User: What chemical problem does this site on the DUF1579 domain-containing protein from Streptomyces pose for a 73-residue helical minibinder?

Target: MYDEVPALRDAKRADIAGSWLCVDHTEVTLRPDGKAVIHLLDGQEFDFDDRWRLSGTGTWELTDERMGWNDGQHVRVALTSRTASATRAPGPAEPRDELTERAPAPDAYTWTFELRRDNREELELYFFFGDPDSRSTYVLRRKQP

Starting binder: GLAERILARQRAFMQNVMQPIQFELQYRIKEAVKAGDFERAERYMRRLIALYRQMRSIKLLTRRLVRRIREAQ

Folding the sequences together gives this model.
């Protein structure tokens, strides 16, 4: 069953522009001019399991094209110029599996973030990671001034 | 090399072909539930589950192929 996340339809580019943080030093800066600066951002959905993290620059857009469970607005972030890549350490409970080969970090990648508000009505950007059935969310929160 | 090209093609297929289908099915399930059409919602859910199984299978088989290629080198 999908989550009951209220669709957001009234966000403005000004609400999205700025710097966004996740754990383990991830930072995504979405500039008002449409440029994106990406630091150590993990792959979404099944790509998360390859454990690469990307840094680089690209573009972003706020779109109202419907996507998946959330039929509201989305933020699409495209890395077009990779400056670095890293490998995320395996989790403490990560099982030994038959997959001995993980895909290398790609030179370009596009994330599609969904929008939601937390309990304090603050915006969050998120995507699902790992197995889609798990419904695990990777959540970016606005960097505080 | 050949292994890296295979992995890149698999990722592109997932992202450009399978993921758009996943998103459309998810949307249709949500709309069917909102409309109270639970029979249609279940039909779309079965297709979504089948798609998830295909995505898992493609990932696994691709990694096994790459491992065999690298072991032969």

Expert: The site is rich in acidic side chains, interspersed with exposed aromatic rings and prolines, and much of it lies in loops. The binder's two helices must cover the nonpolar patches while accommodating the charges beside them. Every structure and outcome here comes from prediction, with no measurement of binding behind it.

User: The starting binder is the current lead. What does tyrosine 27 to arginine, in helix 1, do?

Expert: That mutant is a poorer predicted binder. The binder's Tyr27 rests against the target's Arg66 and Asp71. Arginine might pair with the aspartate, but it would also bring positive charge up to Arg66. The mutant has no reliable placement, so repulsion is only an inference.

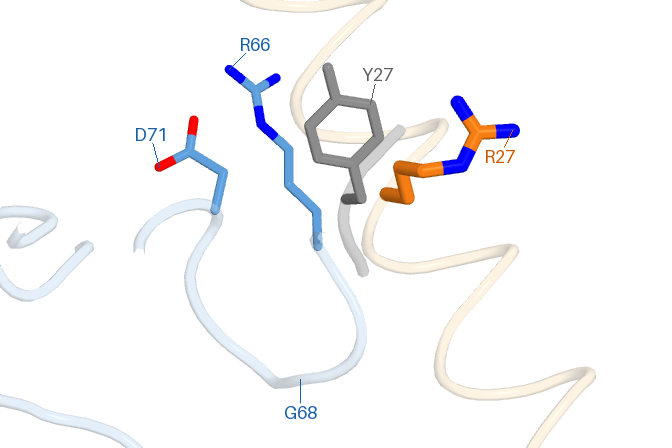
Tyrosine 27 to arginine near the target's Arg66 and Asp71, with the old side chain gray, the new one orange and target residues blue. These views use one predicted model apiece and draw its polar contacts as dashes; the description keeps to bonds found in a majority of the models.

User: What about leucine 7 to lysine, leucine 48 to methionine, tyrosine 52 to phenylalanine and arginine 56 to threonine together?

Expert: The combination is predicted to be deleterious. In the current lead, Leu7 touches the target's Ala103 and Pro104, Leu48 its Trp69, and Tyr52 its Pro132 and Asp133. The binder's Arg56 lies against the target's Phe46 and forms salt bridges with Asp131 and Asp133. The mutant's position is uncertain, and no single replacement can be blamed.

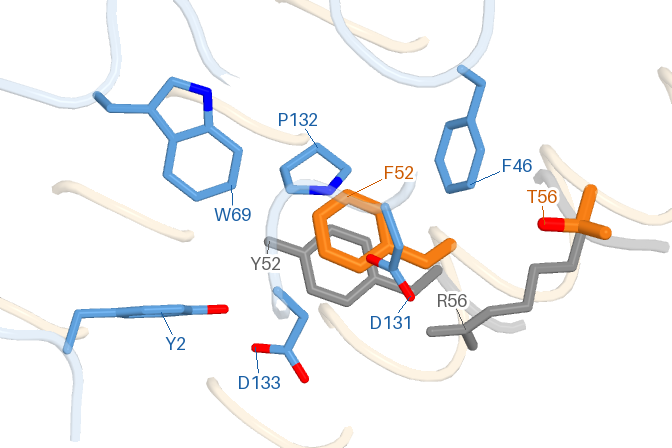
Tyrosine 52 to phenylalanine and arginine 56 to threonine near the target's Phe46, Asp131, Pro132 and Asp133.

User: And lysine 30 to leucine?

Expert: Predicted binding is poorer. Lys30, on the binder's first helix, touches the target's Tyr2, donates a hydrogen bond to the Trp69 backbone and pairs with Asp71. Leucine can make neither polar interaction, which may be why this mutant finds no convincing fit.

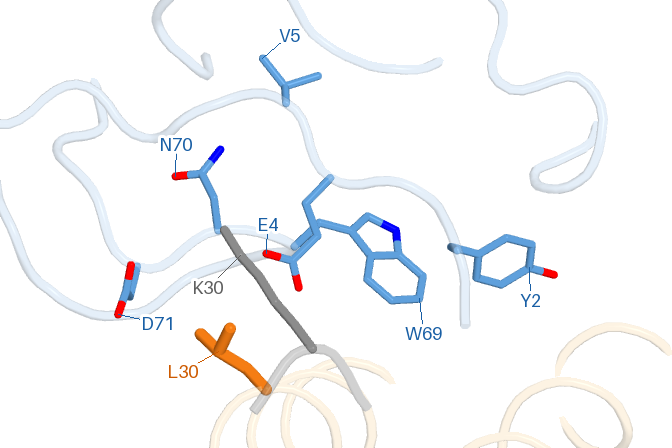
Lysine 30 to leucine near the target's Tyr2, Trp69 and Asp71.

User: How does arginine 11 to lysine fare?

Expert: It is predicted to be deleterious. The binder's Arg11 lies against the target's Asp47 and Pro106. Lysine keeps the charge but lacks the broad, flat guanidinium group, so shape may matter here, though the mutant's contacts cannot be trusted.

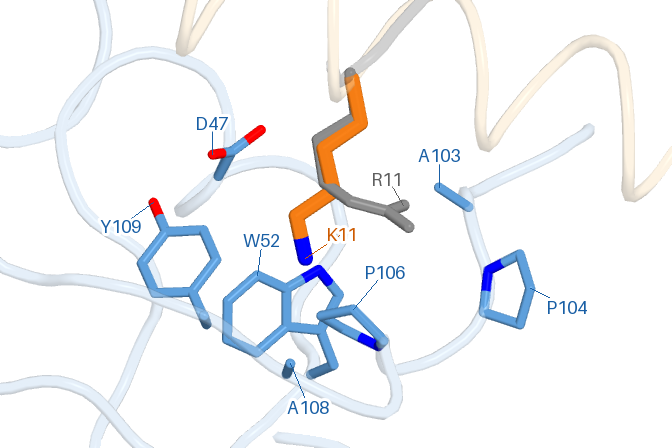
Arginine 11 to lysine, laid onto the earlier design's pose, near the target's Asp47, Pro106 and Tyr109.

User: What happens with phenylalanine 23 to tyrosine?

Expert: This gives a better predicted binder and becomes the current lead. The ring still covers the target's Met67 and Gly68, and the added hydroxyl forms a hydrogen bond with its Glu45, while the binder's Gln22 loses its own bond to that glutamate. A ring with a polar tip plausibly suits a nonpolar patch edged by an acid.

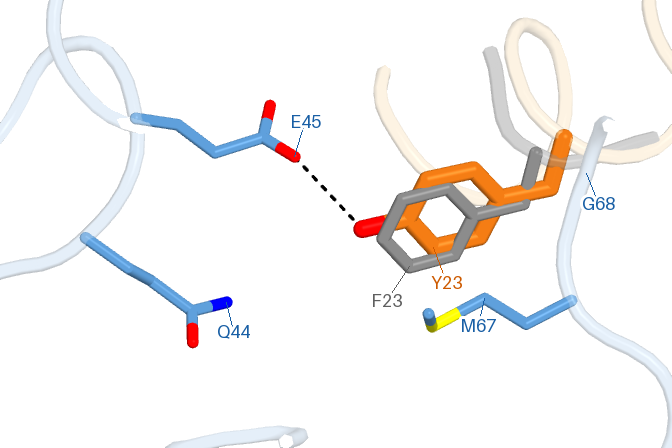
Phenylalanine 23 to tyrosine near the target's Glu45, Met67 and Gly68.

User: With Tyr23 in place, what does tyrosine 27 to arginine do?

Expert: The mutant is a much poorer predicted binder. In the current lead, Tyr27 leans on the target's Arg66. Swapping that ring for a like charge again leaves the binder without a dependable position.

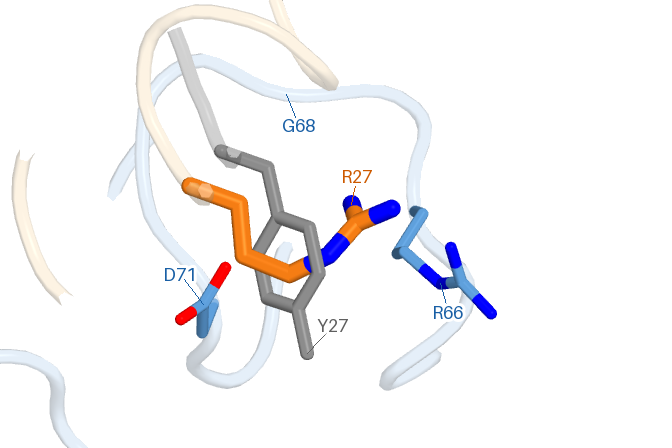
Tyrosine 27 to arginine in the Tyr23 binder, near the target's Arg66, Gly68 and Asp71.

User: And tyrosine 27 to serine?

Expert: That is predicted to be strongly deleterious, and the placement is unreliable. Serine is uncharged, so repulsion cannot explain every result at this position. What both replacements remove is the broad ring against the target's Arg66, which suggests that this contact matters.

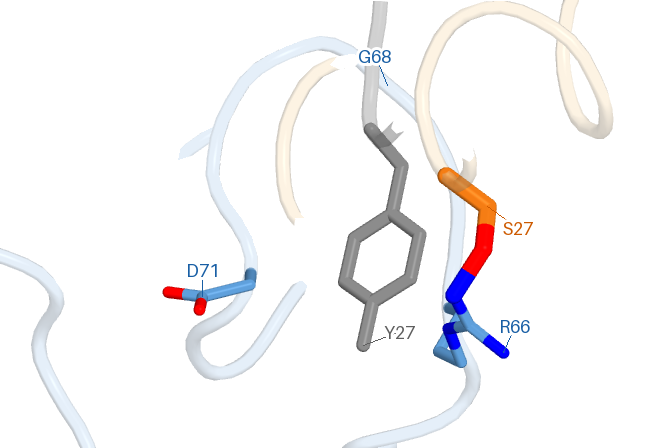
Tyrosine 27 to serine near the target's Arg66, Gly68 and Asp71.

User: What about tyrosine 23 to histidine?

Expert: The predicted effect is neutral. Like tyrosine, histidine covers the target's Met67 and Gly68 and hydrogen bonds to Glu45, so either polar ring seems to serve. The current lead keeps Tyr23.

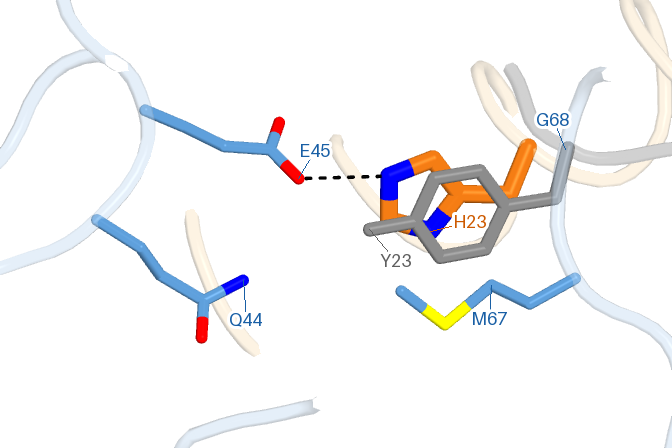
Tyrosine 23 to histidine near the target's Glu45, Met67 and Gly68.

User: What does valine 33 to phenylalanine do?

Expert: Predicted binding is essentially unchanged, and valine stays. The binder's Val33 has no consistent contact, whereas phenylalanine reaches the target's Met1 and Tyr2. Chain ends are often mobile, which may be why touching this one adds little.

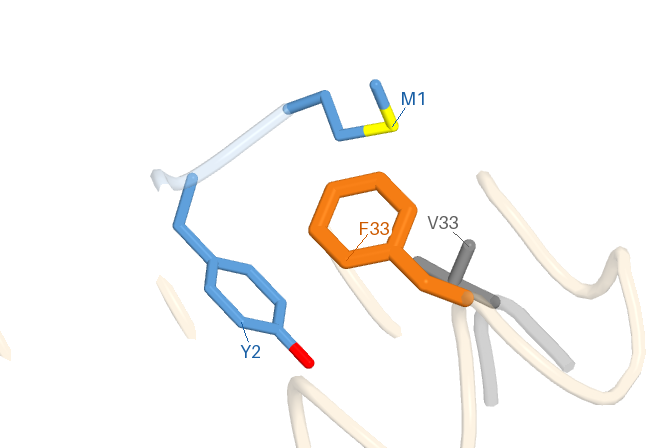
Valine 33 to phenylalanine near the target's Met1 and Tyr2.

User: Suppose tyrosine 27 to arginine comes with leucine 48 to serine, arginine 56 to proline and arginine 70 to methionine?

Expert: That mutant is a far poorer predicted binder, with no trustworthy fit. It gives up side chains that meet the target's Arg66, Trp69, Phe46, Asp131, Asp133 and Glu101, and proline may distort helix 2. The replacement at 27 is strongly deleterious alone in the predictions, so little can be learned about the others.

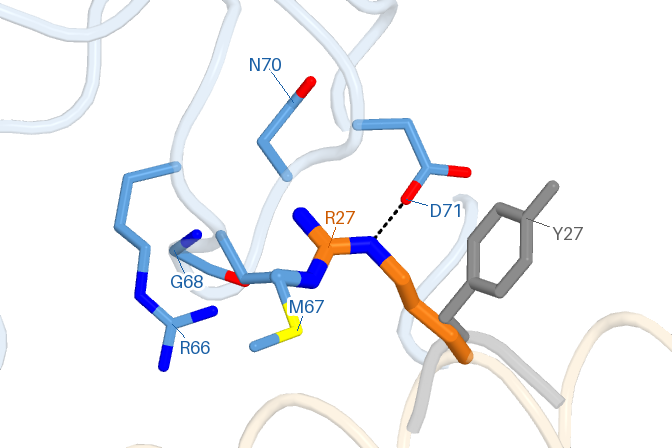
Tyrosine 27 to arginine in the combined mutant, near the target's Arg66, Gly68 and Asp71.

User: How about glutamine 26 to glutamate?

Expert: It is predicted to be neutral and is not carried forward. The binder's Gln26 lies along the target's Gly68 and Trp69, hydrogen bonding to the tryptophan's backbone. The similarly shaped glutamate keeps these contacts and adds a hydrogen bond to Trp69, while the binder's Arg67 gains one to the target's Glu98 backbone. The additions bring no evident benefit.

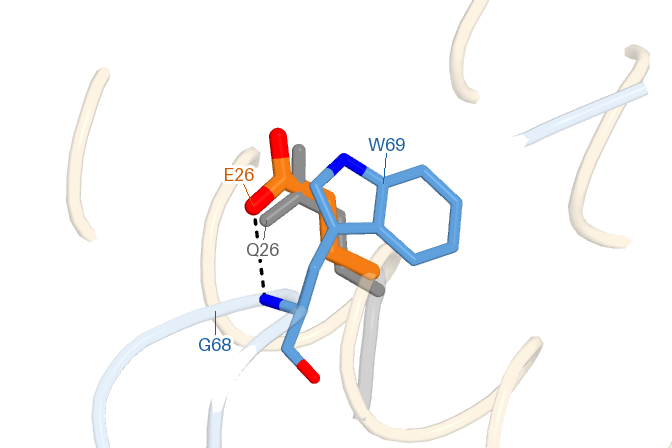
Glutamine 26 to glutamate near the target's Gly68 and Trp69.

User: In helix 2, what does lysine 59 to glutamate do?

Expert: Predicted binding becomes much poorer. The binder's Lys59 lies against the target's Phe46 and forms a salt bridge with Asp49. Reversing the charge probably turns attraction into repulsion, although the mutant's arrangement is too uncertain to show it.

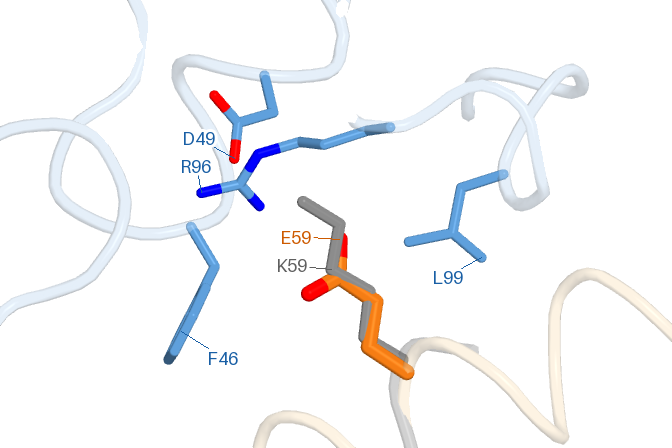
Lysine 59 to glutamate near the target's Phe46 and Asp49.

User: And glutamine 26 to isoleucine?

Expert: This replacement is predicted to be strongly deleterious, leaving the binder's position unresolved. Unlike glutamine and glutamate, isoleucine has no side-chain group to hydrogen bond with the target's Trp69, and its branching may crowd Gly68. The position seems to prefer a slender, polar side chain.

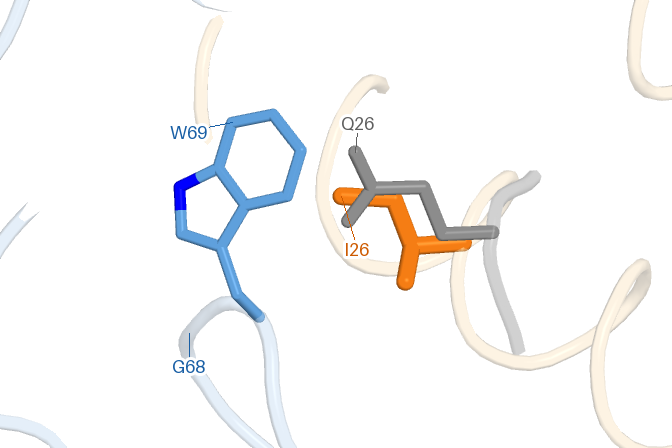
Glutamine 26 to isoleucine near the target's Gly68 and Trp69.

User: What comes of arginine 63 to glutamate?

Expert: The result is a poorer predicted binder. Arg63, in the binder's second helix, pairs with the target's Asp50 and hydrogen bonds to its Glu101 backbone. Glutamate still touches Glu101 but loses both polar interactions and puts negative charge near Asp50, a likely cause of the decline. The binder's Arg56 also loses its salt bridge to the target's Asp133, while Gln22 regains its bond to Glu45.

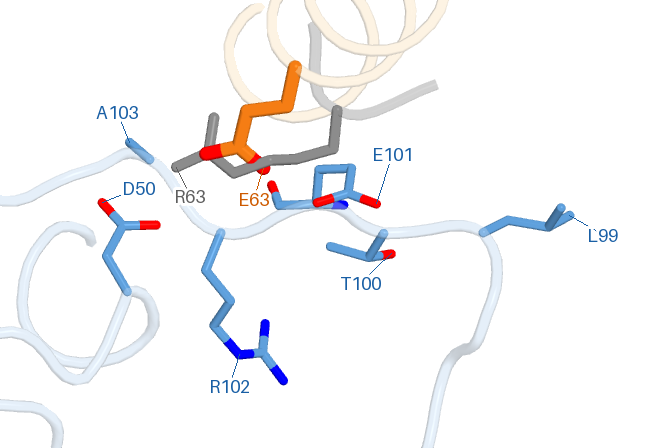
Arginine 63 to glutamate near the target's Asp50 and Glu101.

User: What about glutamine 15 to methionine?

Expert: It makes a much poorer predicted binder, without a credible placement. In the current lead, Gln15 only grazes the target's Asp47 and Tyr109, so the contacts do not explain a loss this large.

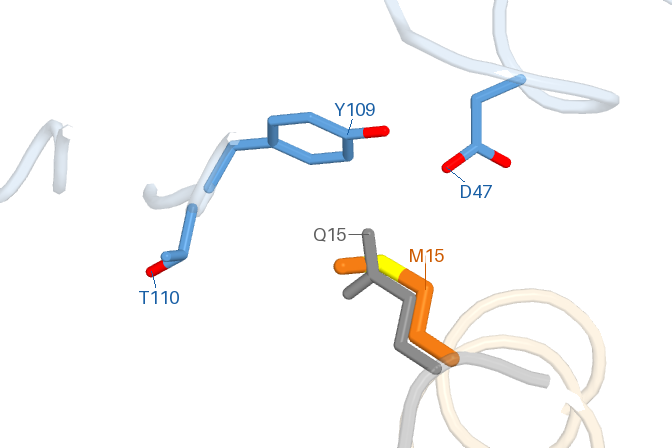
Glutamine 15 to methionine near the target's Asp47, Tyr109 and Thr110.

User: And leucine 7 to phenylalanine?

Expert: This mutant is a far better predicted binder and becomes the current lead. Leu7, early in the binder's first helix, touches only the target's Ala103, whereas phenylalanine spans the loop from Glu101 to Pro104. The broader ring probably supports that loop better. Helix 2 adjusts too: Arg64 meets the target's Leu99 and Arg67 bonds to its Glu98 backbone, although Arg70 loses its salt bridge with Glu101 and Arg63 approaches the target's similarly charged Arg102.

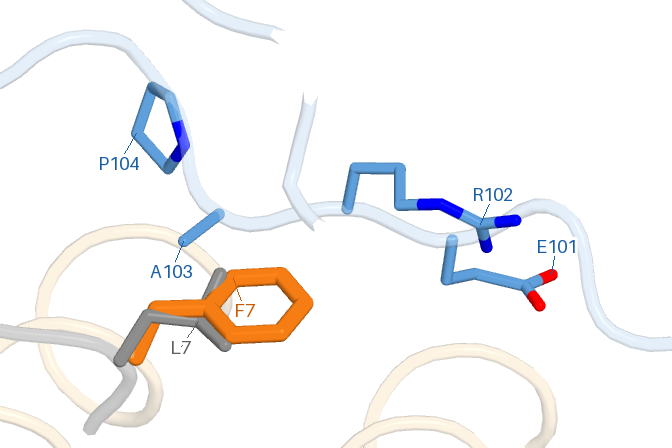
Leucine 7 to phenylalanine near the target's Glu101, Arg102, Ala103 and Pro104.

User: What follows from arginine 11 to tyrosine, glutamine 22 to asparagine, tyrosine 52 to arginine and arginine 67 to alanine?

Expert: Together they are predicted to be neutral, so the current lead stands. Where the binder's Arg11 touches the target's Pro106, tyrosine also reaches Asp47, Ala103 and Tyr109 and hydrogen bonds to Asp50 and Trp52. The binder's Arg52 trades contact with the target's Pro132 for a salt bridge to Asp133. Its Asn22 drops a faint contact with the target's Glu45, and its Ala67 abandons Glu98, Leu99 and Glu101. Other polar contacts rearrange, and gains may offset losses, but individual effects cannot be separated.

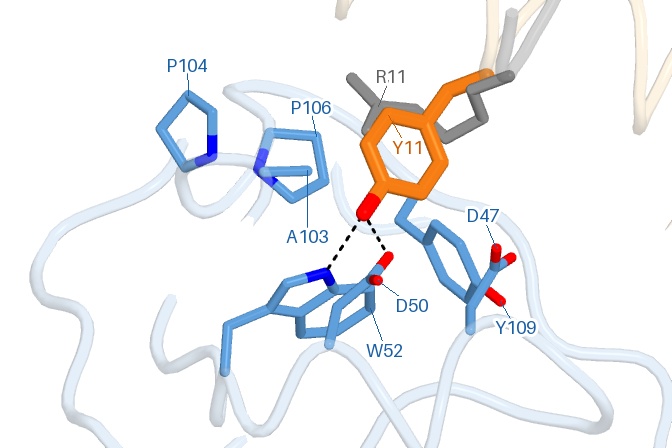
Arginine 11 to tyrosine near the target's Asp47, Asp50, Trp52, Pro106 and Tyr109.

User: What about glutamate 4 to aspartate, glutamine 19 to lysine, tyrosine 52 to histidine and arginine 56 to histidine?

Expert: This set is predicted to be beneficial and becomes the current lead. The binder's Lys19 forms a salt bridge with the target's Glu45, where glutamine makes a hydrogen bond. The binder's His52 keeps contact with the target's Pro132 and adds a hydrogen bond to Asp133, while its His56 stays against Phe46 but gives up the salt bridges to Asp131 and Asp133. Position 4 only brushes the target's Pro104 either way. Elsewhere, the binder's Lys59 gains a salt bridge to the target's Asp47, and Gln22 takes over from Tyr23 in bonding to Glu45. The credit belongs to the set as a whole.

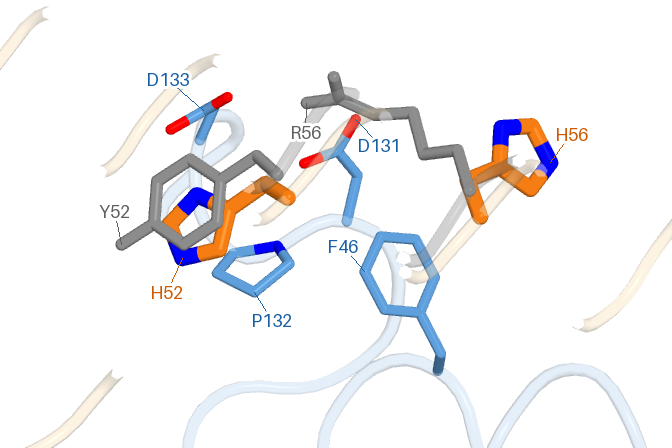
Tyrosine 52 to histidine and arginine 56 to histidine near the target's Phe46, Asp131, Pro132 and Asp133.

User: Which design is best overall?

Expert: That last mutant, a far better predicted binder than the start, with a confidently modelled interface. It carries the new Asp4, Phe7, Lys19, Tyr23, His52 and His56.

Final binder: GLADRIFARQRAFMQNVMKPIQYELQYRIKEAVKAGDFERAERYMRRLIALHRQMHSIKLLTRRLVRRIREAQ

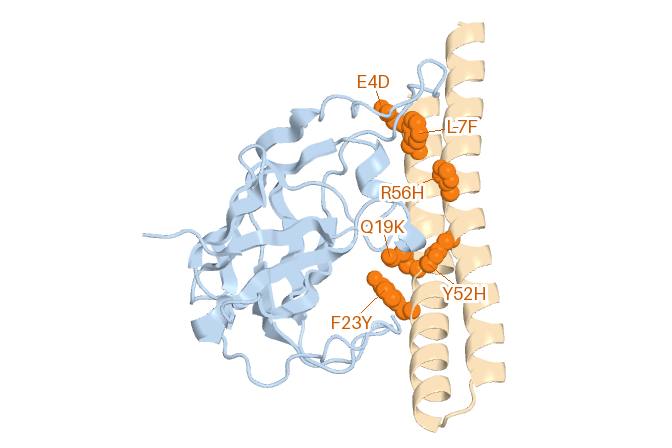
The whole final complex, with the target pale blue, the binder pale orange and the side chains that differ from the start as orange spheres.

User: So what does this target want from a binder?

Expert: The predictions favor aromatic rings on helix 1: phenylalanine at 7 against the target's Glu101 to Pro104 loop, tyrosine or histidine at 23 over its Met67 and Gly68, and tyrosine at 27 against its Arg66. Beside the target's Trp69, they favor glutamine or glutamate at binder position 26.

They also favor positive charge facing the acids, with the binder's Lys30 at the target's Asp71, and its Lys59 and Arg63 at the cluster of Asp47, Asp49 and Asp50. The binder's Lys19, His52 and His56 have support only as part of a group.

The replacements to avoid, as predicted, are acids at 59 or 63, arginine or serine at 27, lysine at 11, and the nonpolar methionine at 15, isoleucine at 26 and leucine at 30. Extra contact alone is not enough, as phenylalanine at 33 shows.